# Exploring an antibody interface with a Staphylococcus indigoidine synthesis protein

The target, an indigoidine synthesis protein from Staphylococcus (possibly one domain of it): MNFDNYIFDFDGTLADTTSCHVYATQQAFKKLKLEEPSVDKILEALDVSLDESFKIVANQELTEQELKQLVHTYHIYYSEYEIHYLKEYSGIS

The starting antibody Fv, with heavy chain (HC) and light chain (LC) each numbered sequentially: VH: EVKLVESGGDLVKPGGSLKLSCAASGFDFDDYFMSWVRQTPDKRLEWVATISDGGRSTYYPDSVKGRFTISRDNAKNTLYLQMSSLKSEDTAMYYCARGGMGDPTDLPYWGQGTTVTVSS VL: DIELTQSPSSLTVTAGEKVTMSCKSSQSEEEAKKYGYFLTWYQQKPGQPPKLLIYWASDRASGVPDRFTGSGSGRDFTLTISSVQAEDLAVYYCQNSGPLKLTFGAGTKLELK

All structures and effects on binding described here were computed, not measured in an experiment.

## 1. HC Arg56Ile, HC Gly102Gln and LC Asp59Gln

HC Arg56, in CDR-H2, formed a salt bridge with target Glu80, hydrogen-bonded to Tyr23 and lay against Tyr23 and His84. The HC Gly102 backbone hydrogen-bonded to target Thr73, and LC Asp59 to Gln65.

The mutant was a poorer predicted binder than its parent, the starting design. It could not be placed reliably on the target. Losing charged partners may have hurt, but no single replacement could be blamed.

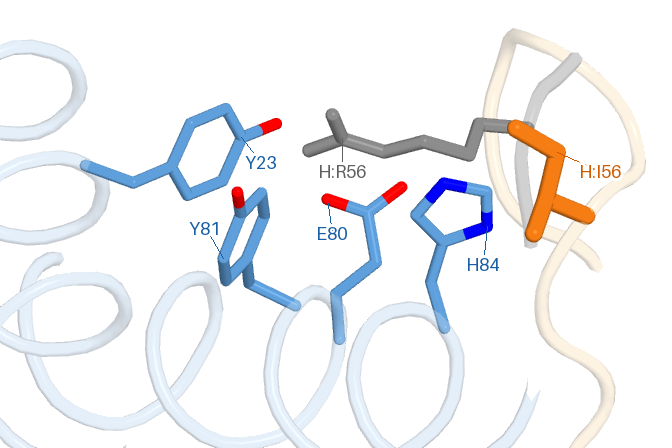
HC Arg56Ile near target Tyr23, Glu80 and His84, with the old side chain gray, the new one orange and target residues blue. Each close-up shows one of several predicted models, with close polar atoms joined by dashes; the text goes by what most predictions agree on, which may be fewer bonds.

## 2. HC Gly102Ile, LC Tyr37Gln and LC Leu100Val

HC Gly102 made its backbone bond from CDR-H3 to target Thr73. LC Tyr37, in CDR-L1, grazed target His72, while LC Leu100, in CDR-L3, rested on Ile76 and Glu80.

Predicted binding was about the same, and the parent stayed. HC Ile102 kept the backbone bond and added packing against target Leu32 and Gln69. LC Pro99 reached Ser79, but LC Gln37 only brushed Lys68 and the shorter LC Val100 hardly met Ile76. Gains and losses may have cancelled.

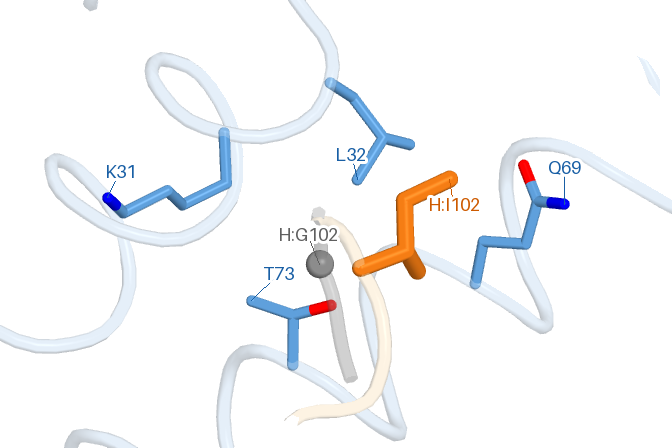
HC Gly102Ile beside target Leu32, Gln69 and Thr73.

## 3. HC Ser52Pro, HC Met101Gln and HC Asp103Tyr

HC Ser52 lay against target Glu80, HC Met101 against Lys33, and HC Asp103 hydrogen-bonded to His72.

This was neither a better nor a poorer predicted binder, and it was set aside. HC Pro52 still met Glu80, but HC Gln101 and Tyr103 made only glancing contacts, and HC Ser57 loosened its hold on Glu80. New contacts elsewhere, including a salt bridge from HC Asp31 to target Lys33, perhaps compensated.

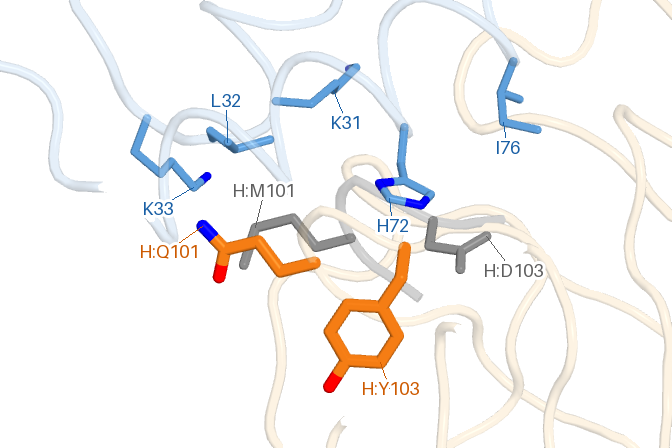
HC Met101Gln and Asp103Tyr with target Lys31, Lys33, His72 and Ile76.

## 4. HC Asp53Val and HC Ser57Asn

Both positions lie in CDR-H2. Asp53 formed a salt bridge with target Lys31, and Ser57 hydrogen-bonded to the side chain and backbone of target Glu80.

The pair gave a poorer predicted binder, with no dependable pose, and was dropped. Valine cannot balance a lysine's charge, which made the lost salt bridge a plausible cause, though it was not tested separately.

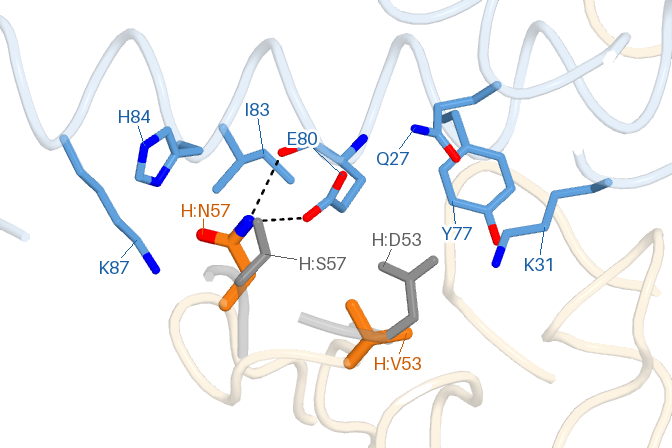
HC Asp53Val and Ser57Asn with target Lys31, Tyr77 and Glu80.

## 5. HC Ser57Ile, HC Asp103Glu and LC Leu100Phe

HC Ser57 was bonded to target Glu80 and HC Asp103 to His72, while LC Leu100 covered Ile76 and Glu80.

The parent was kept, as this mutant was a poorer predicted binder. Its position on the target was uncertain. Every replacement added bulk, and isoleucine removed a hydrogen-bonding group, so crowding or a lost polar contact could have been responsible.

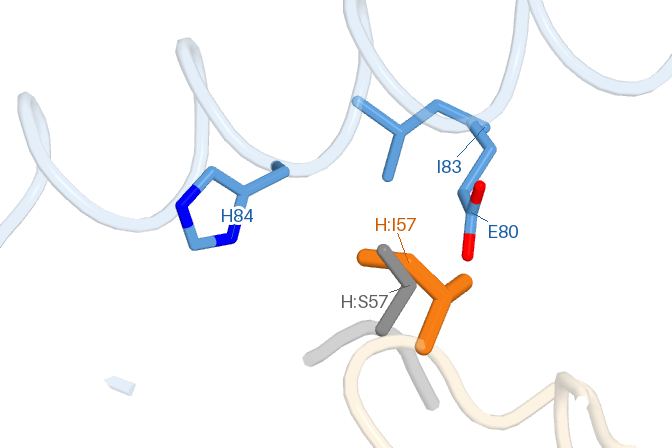
HC Ser57Ile near target Glu80, Ile83 and His84.

## 6. HC Gly100Phe, LC Tyr35Phe and LC Tyr37Phe

Neither HC Gly100 nor LC Tyr35 had a lasting target contact, and LC Tyr37 only skimmed target His72.

A better predicted binder resulted, and it became the parent. LC Phe35 lay against target His75 and hydrogen-bonded to it through its backbone. LC Phe37 settled onto His72, His75 and Ile76, while HC Phe100 made no stable contact. HC Phe33 also reached Ile76, although HC Gly102 lost its bond to Thr73.

Without their hydroxyls, the LC rings may have fitted more easily against this helical face of histidines and isoleucine. The credit nevertheless belonged to the group.

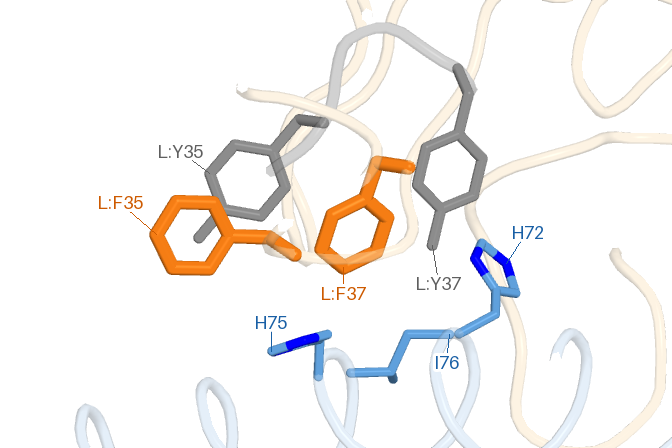
LC Tyr35Phe and Tyr37Phe with target His72, His75 and Ile76, the old binder laid onto the new pose.

## 7. HC Arg56Ile

In the new parent, HC Arg56 still hydrogen-bonded to target Tyr23, paired with Glu80 and touched His84.

Isoleucine made a poorer predicted binder and was rejected. No reliable pose emerged. This isolated a replacement from mutant 1 and suggested that a short hydrophobic side chain could not stand in for arginine's reach and charge.

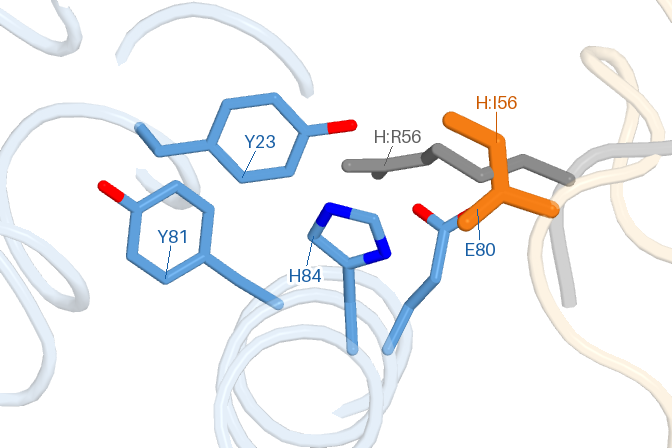
HC Arg56Ile with target Tyr23, Glu80, Tyr81 and His84.

## 8. HC Ser57Asp, LC Lys34Pro and LC Leu100Tyr

The old residues all made light contacts with the target: HC Ser57 with Glu80 and His84, LC Lys34 with His75, and LC Leu100 with Ile76 and Glu80.

The mutant was a poorer predicted binder and went no further. Without a trustworthy pose, the causes remained conjectures: aspartate could repel Glu80, proline could distort CDR-L1, and tyrosine could be too large.

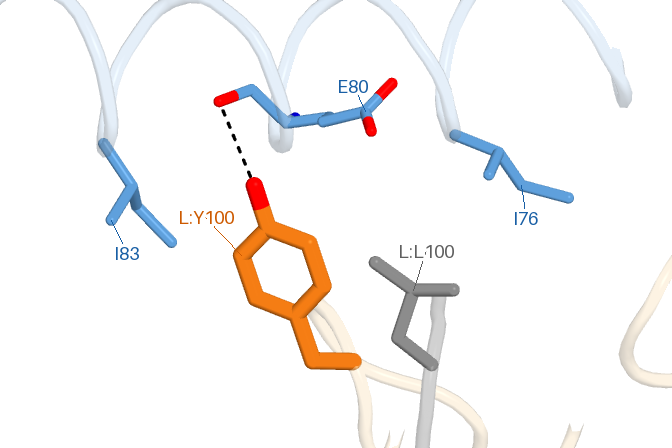
LC Leu100Tyr near target Ile76, Glu80 and Ile83.

## 9. HC Gly55Asn

HC Gly55, in CDR-H2, had no persistent contact with the target.

This replacement alone produced a far better predicted binder, the next parent. Asn55 did not engage the target either, and the salt bridge from HC Asp31 to target Lys31 disappeared, as did packing of HC Thr105 on His72. The contacts did not explain the gain. Asparagine tolerates some turn conformations typical of glycine while being less flexible, so it may have steadied the loop.

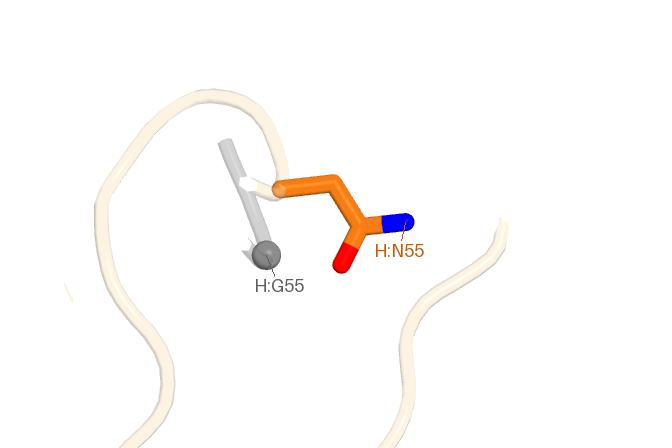
HC Gly55Asn, with no target residue close enough to draw.

## 10. HC Asp31Glu, HC Asp53Phe and HC Arg56Asn

The backbone of HC Asp31, in CDR-H1, hydrogen-bonded to target Lys31. HC Asp53 formed a salt bridge with that lysine and a hydrogen bond with Tyr77, and HC Arg56 paired with Glu80.

The combination was a far poorer predicted binder and was discarded. No convincing complex was obtained. It removed the binder's charged partners for both Lys31 and Glu80, a likely cost in keeping with mutants 4 and 7.

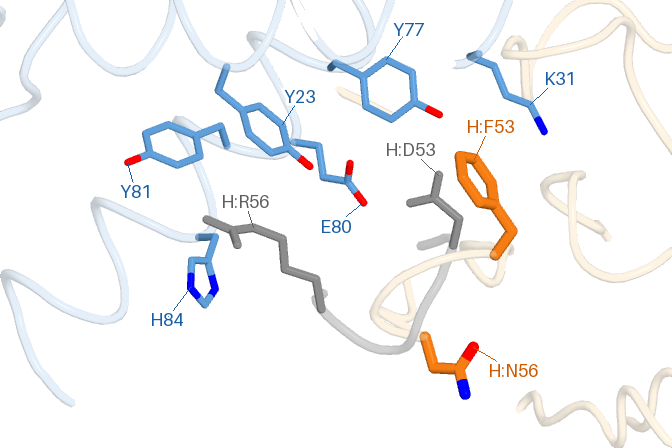
HC Asp53Phe and Arg56Asn with target Tyr23, Lys31, Tyr77 and Glu80.

## 11. HC Gly99Val and LC Gly98Leu

These glycines, in CDR-H3 and CDR-L3, had no steady hold on the target.

The mutant was a better predicted binder and took over as parent. Neither new side chain made a lasting target contact. Instead, HC Phe100 now packed against target His72 and bonded to it through its backbone, while HC Asp103 let go of that histidine. HC Phe33 gained contact with Glu80, and HC Met101 left Lys31. The added side chains probably acted indirectly, by reshaping or stiffening the loops.

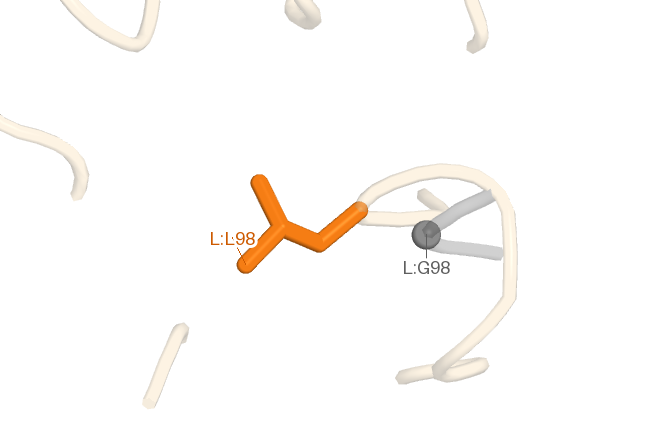
LC Gly98Leu, with no target residue within drawing range.

## 12. HC Ser57Asn

By now HC Ser57 only brushed target Glu80.

Asparagine left an essentially equal predicted binder, so the parent remained. Asn57 hydrogen-bonded to Glu80 and lay against His84, but added contacts did not translate into a gain. Its tolerance here pointed to Asp53Val as the trouble in mutant 4, although the parents differed.

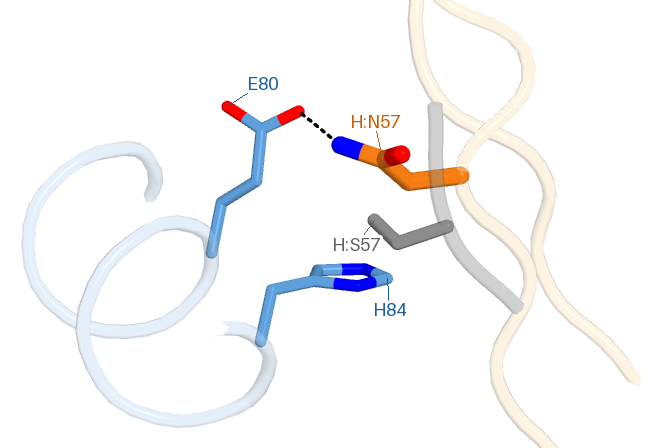
HC Ser57Asn beside target Glu80 and His84.

## 13. LC Gly36Asp

LC Gly36 sat between the CDR-L1 phenylalanines, without a stable target contact.

Predicted binding hardly moved, and the replacement was not kept. Asp36 found no target partner either. Evidently, replacing a glycine was not enough in itself to help.

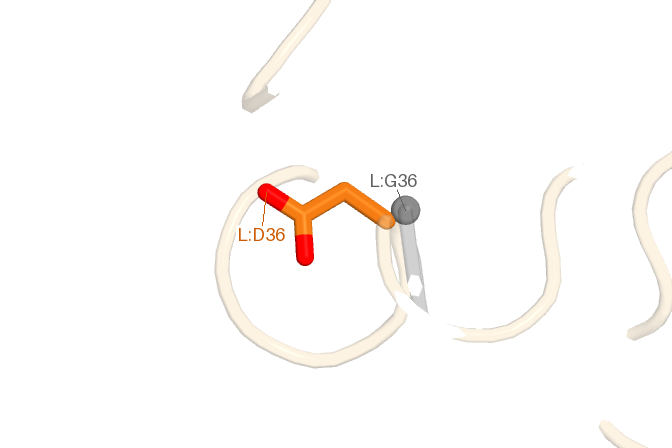
LC Gly36Asp, with no target residue near enough to show.

## 14. LC Phe38Tyr

LC Phe38, also in CDR-L1, rested against target His72 and His75.

The mutant was a comparable predicted binder and did not displace the parent. Tyr38 kept that packing and hydrogen-bonded to target His75 and the backbone of Val71. The new bonds may only have repaid the cost of taking the hydroxyl out of water.

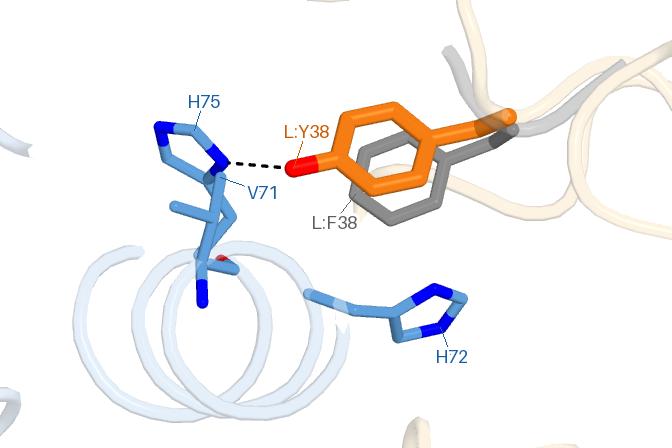
LC Phe38Tyr with target Val71, His72 and His75.

## 15. HC Ser57Asn, LC Ser97Ala and LC Leu100Thr

HC Ser57 grazed target Glu80, LC Ser97 had no regular contact, and LC Leu100 lay against Ser79 and Glu80.

Together they made a better predicted binder, which was carried forward. LC Thr100 hydrogen-bonded to target Ser79 and packed against it and Ile83. HC Asn57 again engaged Glu80 and His84, while LC Ala97 stayed clear of the target. LC Lys34, Phe38 and Trp56 gained packing, but HC Arg56 lost its salt bridge to Glu80.

Since Ser57Asn alone had been neutral, the LC replacements probably contributed, alone or in concert with it. Threonine's hydroxyl and methyl seemed suited to a serine beside an isoleucine.

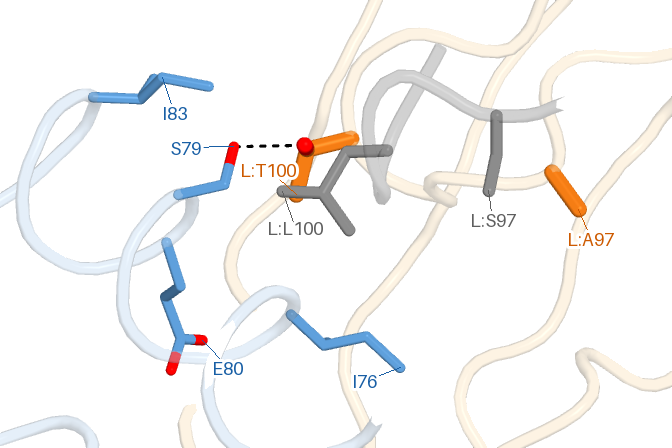
LC Leu100Thr and Ser97Ala with target Ile76, Ser79, Glu80 and Ile83.

## 16. HC Met101Asn

HC Met101 now packed against target Ile76 and Tyr77, with a backbone hydrogen bond to Thr73.

Asparagine yielded a poorer predicted binder, and methionine stayed. The pose shifted, leaving Asn101 only in faint contact with target Lys31. HC Phe100 lost its bond to His72 and HC Asp31 its bond to Lys31, though CDR-H2 gained contacts. A short polar side chain probably could not cover the hydrophobic patch. Glutamine had been tolerated within mutant 3, but in that parent methionine lay against Lys33 instead.

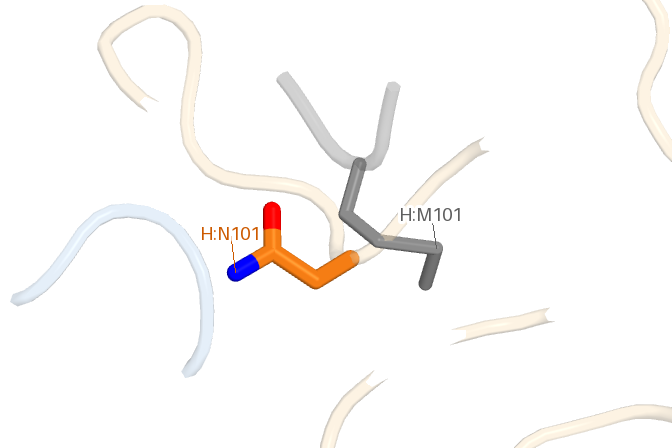
HC Met101Asn, with the old binder laid onto the new pose and no target residue close enough to draw.

## The resulting design

The best design was mutant 15: VH: EVKLVESGGDLVKPGGSLKLSCAASGFDFDDYFMSWVRQTPDKRLEWVATISDGNRNTYYPDSVKGRFTISRDNAKNTLYLQMSSLKSEDTAMYYCARVFMGDPTDLPYWGQGTTVTVSS VL: DIELTQSPSSLTVTAGEKVTMSCKSSQSEEEAKKFGFFLTWYQQKPGQPPKLLIYWASDRASGVPDRFTGSGSGRDFTLTISSVQAEDLAVYYCQNALPTKLTFGAGTKLELK

It carried HC Gly55Asn, Ser57Asn, Gly99Val and Gly100Phe, with LC Tyr35Phe, Tyr37Phe, Ser97Ala, Gly98Leu and Leu100Thr. It was a far better predicted binder than the starting design, and its interface was modelled with confidence.

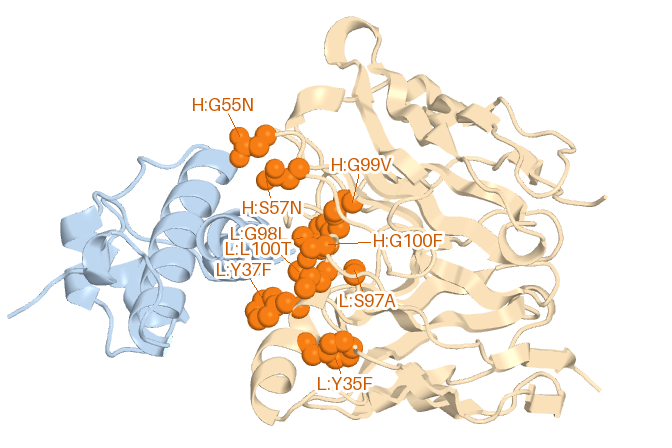
The whole final complex, with the target pale blue, the binder pale orange and side chains that differ from the start as orange spheres.

## What the predictions favored

The predictions favored aromatic and hydrophobic cover for the target's helical surface from Lys68 to Tyr77. HC Phe100 and LC Phe37, Phe38 and Trp56 gathered around His72, while HC Phe33 and Met101 covered Ile76 and Tyr77, with LC Leu98 also reaching Ile76.

Around this core, they favored acids at HC 53 and LC 59, facing target Lys31 and Lys68. Compact polar side chains suited HC 57 and LC 100, next to Glu80 and Ser79, with HC Tyr59 covering Ile83 and His84. Loop residues mattered too: the one large isolated gain came from HC Asn55, which made no steady target contact.

The predictions argued against isoleucine at HC 56, even though arginine's salt bridge did not persist, and against asparagine at HC 101. Hydrophobic residues at HC 53, isoleucine or aspartate at HC 57, and aromatic rings at LC 100 also looked best avoided, though these were tested only in combinations. Extra hydrogen bonds alone did not ensure a better predicted binder.